A minibinder against molybdenum cofactor biosynthesis protein C

A phenylalanine on a surface helix marks this site on molybdenum cofactor biosynthesis protein C from Bacillaceae, the target of a 76-residue minibinder. All structures and outcomes here are computed predictions, plausible but untested by experiment.

Target sequence: MRRRQEVDHSGFIDISSMNAIKQHAYAKSSVQIDKELYENLQNGDLRHKQILENARFAGIMAAKNTSILLPNSHPKELTYIAIQFNWEVNSGSWDLIIEVEVKAKHPLPIHTEAMAAASIAALTVYDLCQHDALSIVLGPTYLSRKGNQRA

Starting binder: SSKTEAALRSSNLTEAEKEEFRRILRIMAEQERNPGARKLPPAEKRAHVRFVVSVRNKIADNDELLKAMYSILLRL

The predicted pose of the binder on its target:
């Protein structure tokens, strides 16, 4: 009898004989807020900085601890993490865009690390703003092809 | 590191917080100078994370201390 049922029990890839290579990933997420909150944040420089730095902190920690949270994820020693924040203001929408770039030397991709950082950074903004917001919505988290070109 | 020390001196951190920040930075510098140096025990890494968490809001507008903090976090 074939063991087809046991193919379902493991997603933890055996990397014992795999070579580490340079891994690079970009991810994006976003938080949409109401106009009044946006304007308040623009007028409150210290609070705005504290929100963004808390989000960056949480994103970095999420990337580094992905293997603790995702059961099929291997521990990976990240060698670079960058998280950038930019506001996109359009008619009727105020969106904080979160862009993450991660690097490591590892046999497996670091896609989930990049996305964990982006999604948890977004969630941190939500958490810190939720009591002041008239409207606050987390956007999708996804892999992107290129990150922020700013220094 | 002289920029970091100047930023510490002018910061709103308590003297105990400044000394702990300096201590962590010295440990990092030693690890950089000795690539084969022993890695920090997990309990010490957690203590460093707790410290960084405790000061993060005080230094949120201090770019130099933020750079140092994120350098610490990346290595933990």
């Amino acid at each position: 009898m074939r063991r087809r049922q046991e193919v379902d029990h493991s997603g933890f890839i055996d990397i014992s004989s795999m070579n580490a290579i340079k891994q690079h990933a970009y991810a994006k997420s976003s938080v949409q807020i109401d106009k009044e909150l946006y304007e308040n944040l623009q007028n409150g420089d210290l609070r705005h900085k504290q929100i963004l730095e808390n989000a960056r902190f949480a994103g970095i920690m999420a990337a580094k601890n992905t293997s603790i949270l995702l059961p099929n994820s291997h521990p990976k020693e990240l060698t670079y993490i960058a998280i950038q924040f930019n506001w996109e203001v359009n008619s009727g929408s105020w969106d904080l865009i979160i862009e993450v770039e991660v690097k490591a030397k590892h046999p497996l991709p670091i896609h989930t690390e990049a996305m964990a950082a982006a999604s948890i950074a977004a969630l941190t903004v939500y958490d810190l703003c939720q009591h002041d917001a008239l409207s606050i919505v987390l956007g999708p988290t996804y892999l992107s092809r290129k990150g922020n070109q700013r220094a | 590191s002289s920029k970091t020390e100047a930023a510490l001196r002018s910061s709103n951190l308590t003297e105990a917080e400044k000394e702990e920040f300096r201590r962590i930075l010295r440990i990092m510098a030693e690890q950089e100078r000795n690539p084969g140096a022993r890695k920090l025990p997990p309990a010490e890494k957690r203590a460093h994370v707790r410290f960084v968490v405790s000061v993060r809001n005080k230094i949120a507008d201090n770019d130099e201390l933020l750079k140092a903090m994120y350098s610490i976090l990346l290595r933990l």

In the starting design, our first lead, binder helices 3 and 4 surround that residue, target Phe57, with Val52, Val53, Met69 and Leu73. To one side lie the target's polar Gln50, Glu53 and Asn54, and to the other its nonpolar Ile60 and Met61.

If L74D is applied to the binder, predicted binding falls sharply. Leu74, on helix 4, rests against target Ile81 and hydrogen-bonds through its backbone to target Lys64. The variant has no reliable placement, probably because a carboxylate is costly in that greasy spot. Leucine stays.

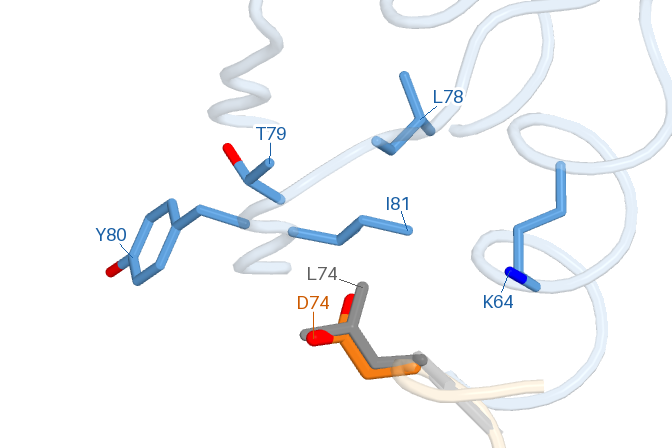
L74D overlaid on the lead's pose near target Lys64 and Ile81, with the old side chain gray, the new one orange and target residues blue. In every panel, a dashed line is a polar contact in that particular model; some don't hold up in repeat predictions, and the text doesn't count them.

Once L66M/L74G is in the sequence, expected affinity is far lower. The swaps alter helix 4 where Leu66 meets target Glu53 and Leu74 meets target Ileucine's counterpart on the strand, Ile81. No dependable pose emerges. Glycine removes a side chain and may loosen the helix, though either swap could be responsible.

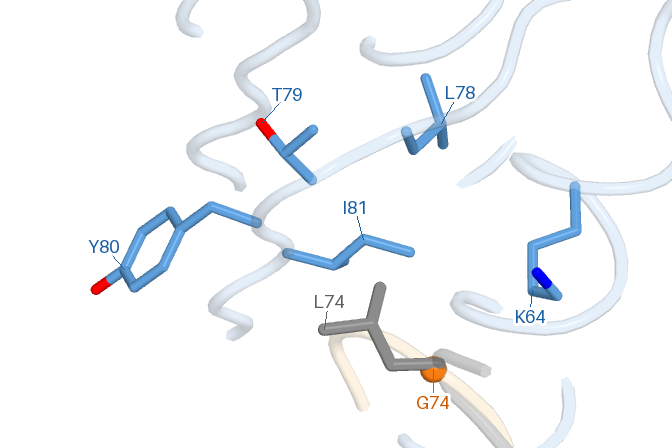
L74G overlaid on the lead's pose, near target Lys64, Leu78 and Ile81.

A60Q/L66H is predicted to destabilize the complex severely. In the lead, loop residue Ala60 lies against target Gln50, and Leu66 against target Glu53. Larger polar groups may fit poorly here, but without a trustworthy pose that remains a guess.

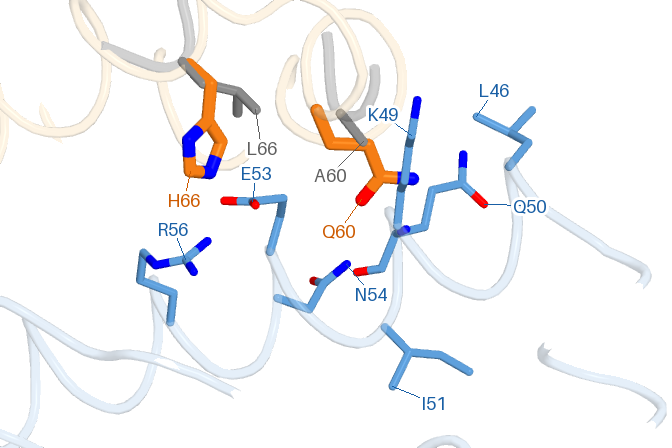
A60Q/L66H overlaid on the lead's pose, near target Gln50 and Glu53.

Against the current lead, K39Q/L74A ranks lower for predicted binding. Glutamine cannot keep the salt bridge from binder loop residue Lys39 to target Glu77, and alanine has less reach toward target Ile81. Either loss could matter, and the variant's position is uncertain.

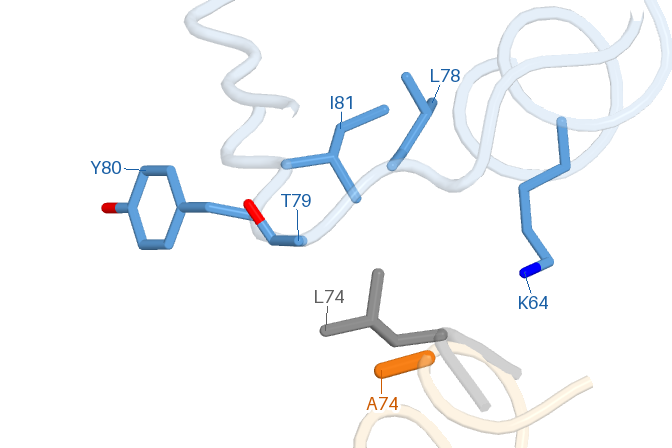
L74A with target Lys64, Leu78 and Ile81.

With V49T/Y70I in place, the modelled binder engages the target less well than the current lead. Val49, on helix 3, touches target Met61. Tyr70, on helix 4, hydrogen-bonds to the side chain and backbone of target Glu53 and leans on target Arg56 and Ile60. Isoleucine cannot make those bonds, and threonine adds polarity at a nonpolar contact, but the pose is unsettled and the effects are inseparable.

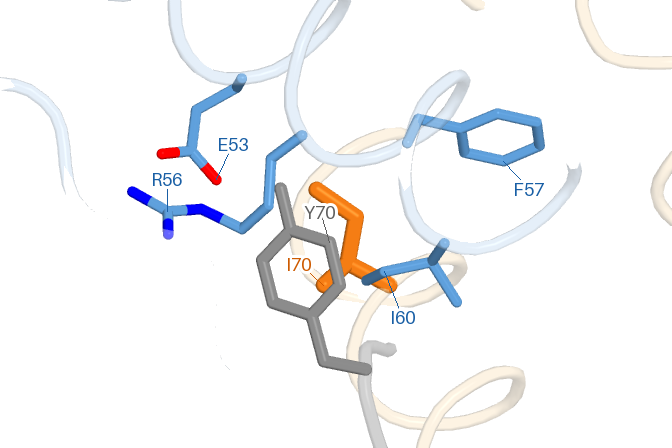
Y70I with target Glu53, Arg56, Phe57 and Ile60.

The L66N/L73F variant is predicted to bind far less tightly than the current lead. It replaces the leucines facing target Glu53 and Phe57, and cannot be placed with confidence. The new ring might crowd target Phe57, or asparagine might weaken helix 4.

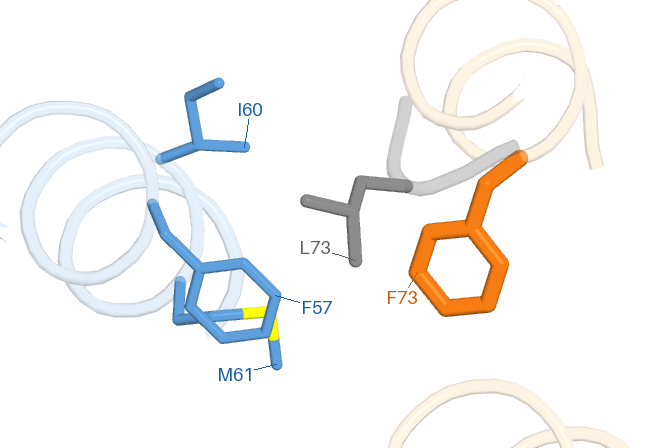
L73F overlaid on the lead's pose, near target Phe57, Ile60 and Met61.

If A60K is applied, computed binding drops steeply. A compact contact with target Gln50 gives way to a long, charged side chain, and no convincing pose remains. This suggests the binder loop has little room here. The starting design is still the lead.

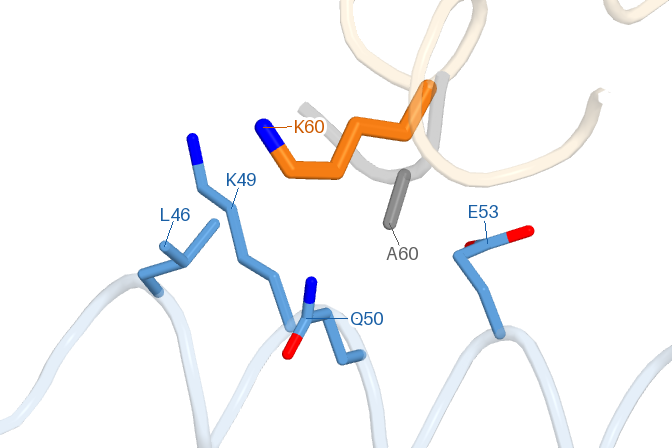
A60K with target Leu46, Lys49, Gln50 and Glu53.

Once V53K is in the sequence, predicted affinity is much higher. Like valine, this helix 3 lysine lies against target Phe57, while binder Tyr70 now reaches that ring too and Leu74 picks up target Leu78. Plausibly, lysine's methylenes cover the ring while its charge stays solvated or interacts with the aromatic face. This variant becomes the current lead.

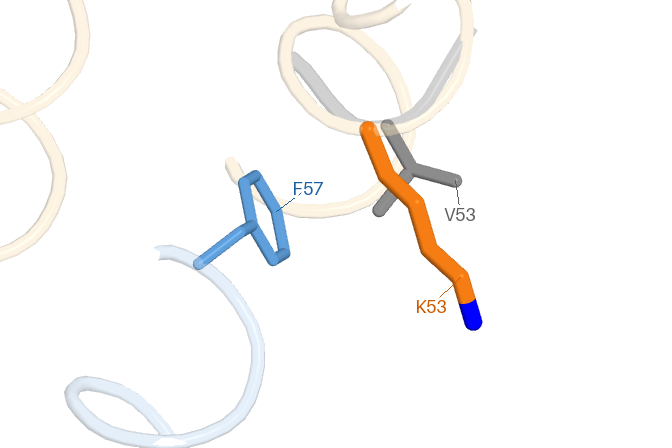
V53K beside target Phe57.

L73I greatly destabilizes the modelled complex. On helix 4, isoleucine keeps leucine's contact with target Phe57 and adds target Ile60, but binder Tyr70 loses its hold on the phenylalanine. Branching close to the backbone may disturb the packing around the ring, outweighing the added contact.

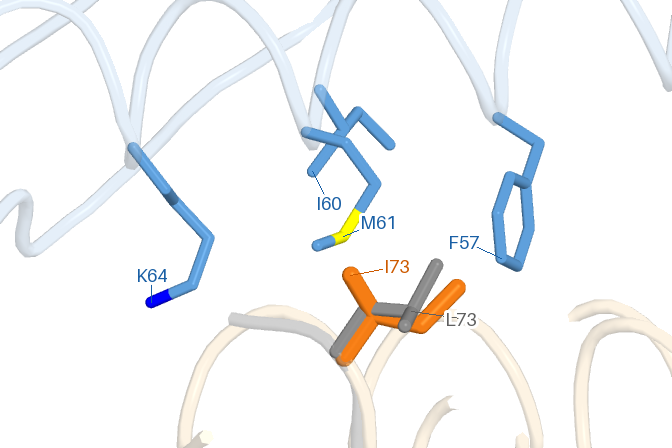
L73I with target Phe57, Ile60, Met61 and Lys64.

Compared with the current lead, R56L/Y70Q ranks about equally for predicted binding. Leucine still touches target Asn54 and Phe57, without arginine's hydrogen bond to the former. Glutamine keeps only tyrosine's contact with target Arg56. Binder Met69 also leaves target Phe57, while Ala60 gains target Lys49. The contacts do not explain why so many losses cost so little. Neither swap is kept.

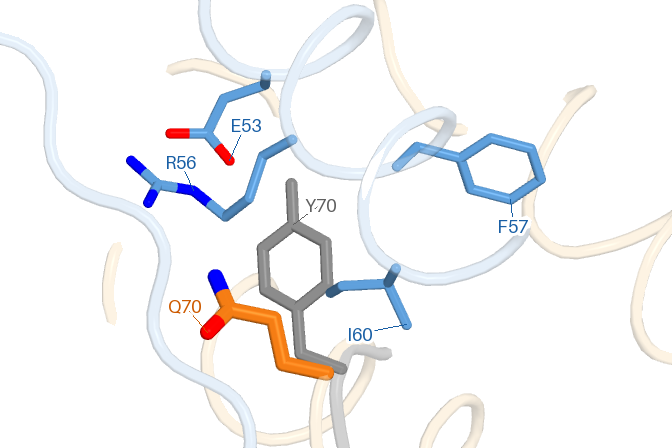
Y70Q with target Glu53, Arg56, Phe57 and Ile60.

With D61Y/Y70D in place, predicted engagement is far poorer. The lead's loop residue Asp61 touches target Leu46, and its Tyr70 bonds to target Glu53. The variant finds no clear pose. Aspartate at 70 could repel that glutamate, though a bulky tyrosine in the loop could also hurt.

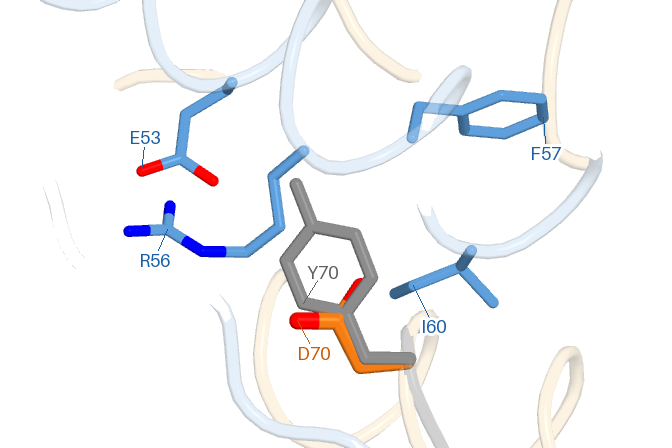
Y70D overlaid on the lead's pose, near target Glu53, Arg56 and Phe57.

The D63L variant is expected to bind much less tightly. In the current lead, Asp63 on helix 4 forms a salt bridge with target Lys49. Leucine cannot pair with that charge, which may be why the binder no longer settles into a definite position.

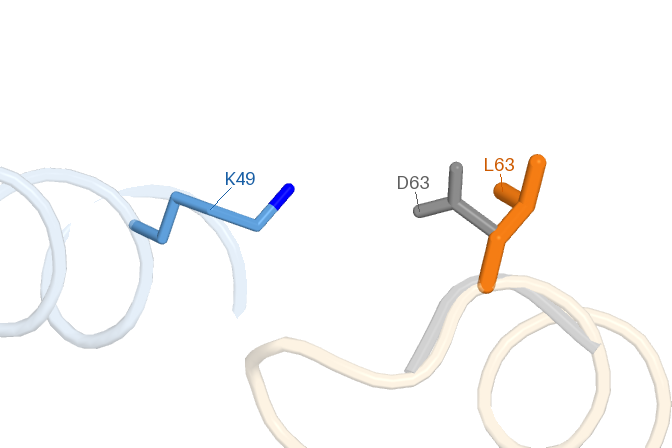
D63L overlaid on the lead's pose, beside target Lys49.

If N57S/L74Y is applied, predicted binding goes down markedly. The lead's Asn57, on helix 3, hydrogen-bonds to target Asn54 and, through its backbone, to target Gln50, while Leu74 sits against target Leu78 and Thr79. Serine may be too short or tyrosine too large, but there is no reliable pose to consult.

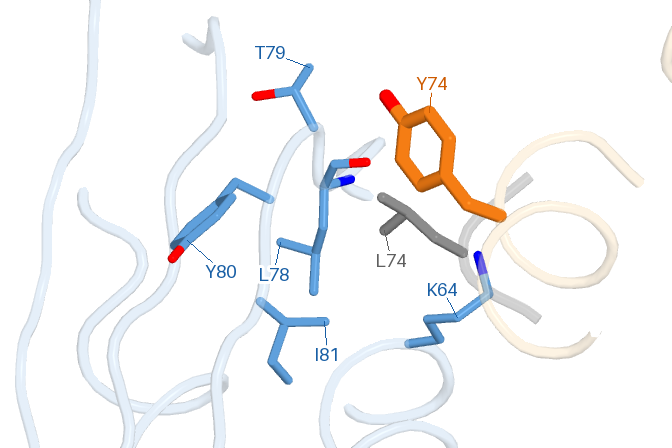
L74Y overlaid on the lead's pose, near target Lys64, Leu78 and Thr79.

Once A60I is in the sequence, computed affinity is far lower. Isoleucine keeps target Gln50 and adds target Glu53, but its neighbours pay. Binder Arg56 loses its packing against target Asn54, Asn57 its backbone bond to target Gln50, and Asp61 its contact with target Leu46. The extra bulk seems to lever the loop away.

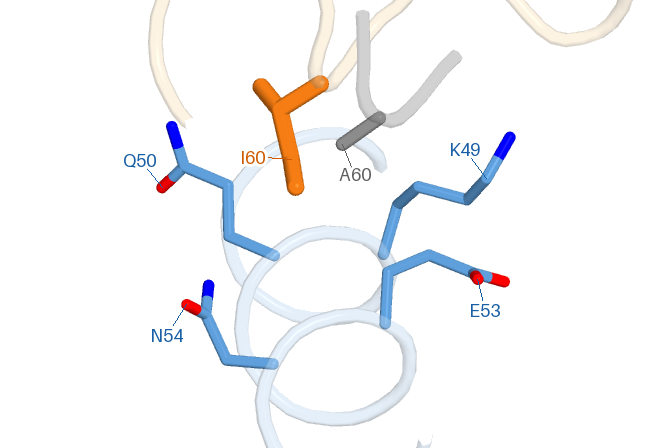
A60I with target Lys49, Gln50, Glu53 and Asn54.

K53L/A60S is predicted to destabilize the complex strongly. The two positions still meet target Phe57 and Gln50 respectively, but binder Tyr70 loses the ring contact that arrived with Lys53. Giving up the lysine is a plausible cause, though serine may contribute.

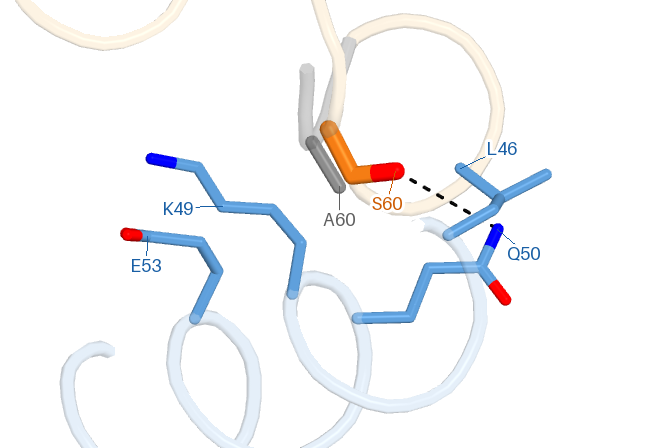
A60S with target Leu46, Lys49, Gln50 and Glu53.

Set against the current lead, Y70H ranks far lower for predicted binding. Histidine may fail to reproduce tyrosine's bonds to target Glu53 and its packing on target Arg56, Phe57 and Ile60, and the pose is undetermined. Yet glutamine was tolerated here alongside R56L, so lost contacts cannot be the whole explanation.

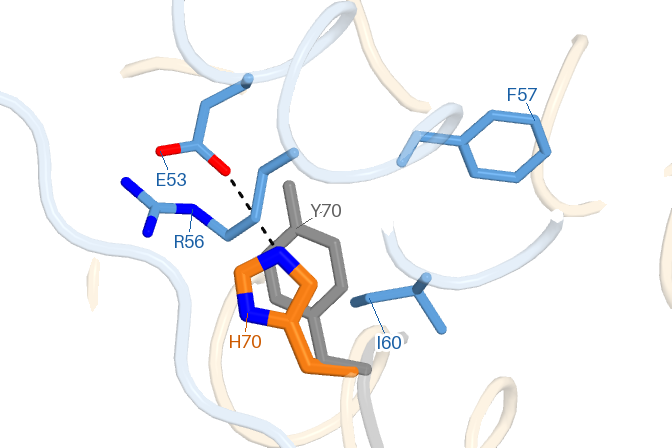
Y70H with target Glu53, Arg56, Phe57 and Ile60.

With P41S/V52F in place, the target is predicted to be engaged better than by the current lead. Binder loop position 41 makes no lasting target contact before or after. On helix 3, Phe52 meets target Phe57 as valine did. Ring-against-ring packing is the likelier source of the gain, but neither swap is tested alone. Both join V53K in the new lead.

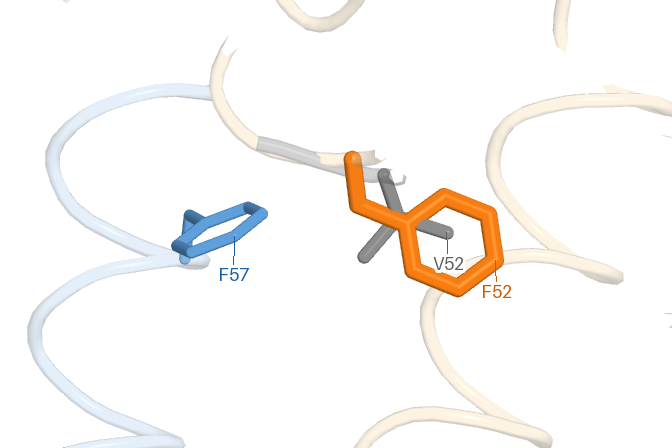
V52F beside target Phe57.

The K53R variant is expected to bind about as tightly as the current lead. Arginine lies against target Phe57 as lysine does, suggesting that either long, positively charged side chain suits the position. Lysine is retained.

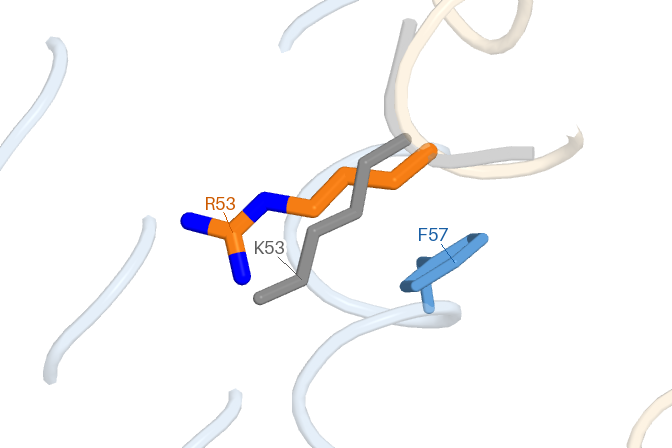
K53R beside target Phe57.

The best design overall is P41S/V52F/V53K, which has a confidently modelled interface and is predicted to bind far better than the start.

Final binder: SSKTEAALRSSNLTEAEKEEFRRILRIMAEQERNPGARKLSPAEKRAHVRFFKSVRNKIADNDELLKAMYSILLRL

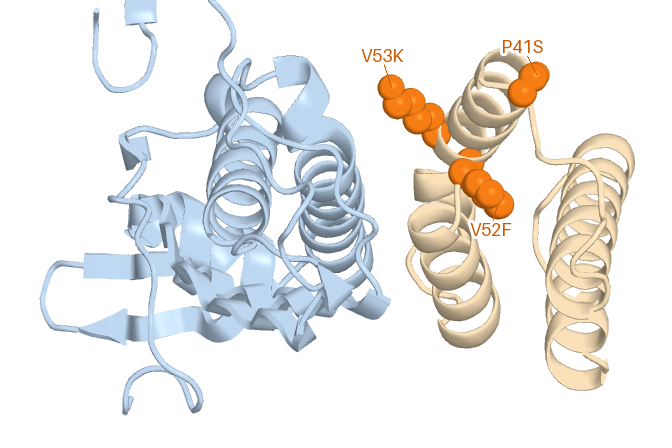
The final complex, with the target pale blue, the binder pale orange and the side chains changed by P41S/V52F/V53K as orange spheres.

The predictions favor a binder that encloses target Phe57. That means lysine or arginine at binder position 53, leucine rather than isoleucine at 73, and probably phenylalanine at 52, with Val49, Arg56, Met69 and Tyr70 completing the enclosure. Tyrosine is the safest choice at 70, where it bonds to target Glu53, although R56L/Y70Q does about as well.

Around that core, they favor a small alanine at binder position 60 against target Gln50, aspartate at 63 near target Lys49, and leucine at 74 beside target Leu78. Binder Asn57 and Leu66 seem worth keeping, though they change only in paired swaps. The things to avoid are bulk at 60, a nonpolar replacement at 63, histidine at 70 and negative charge at 74.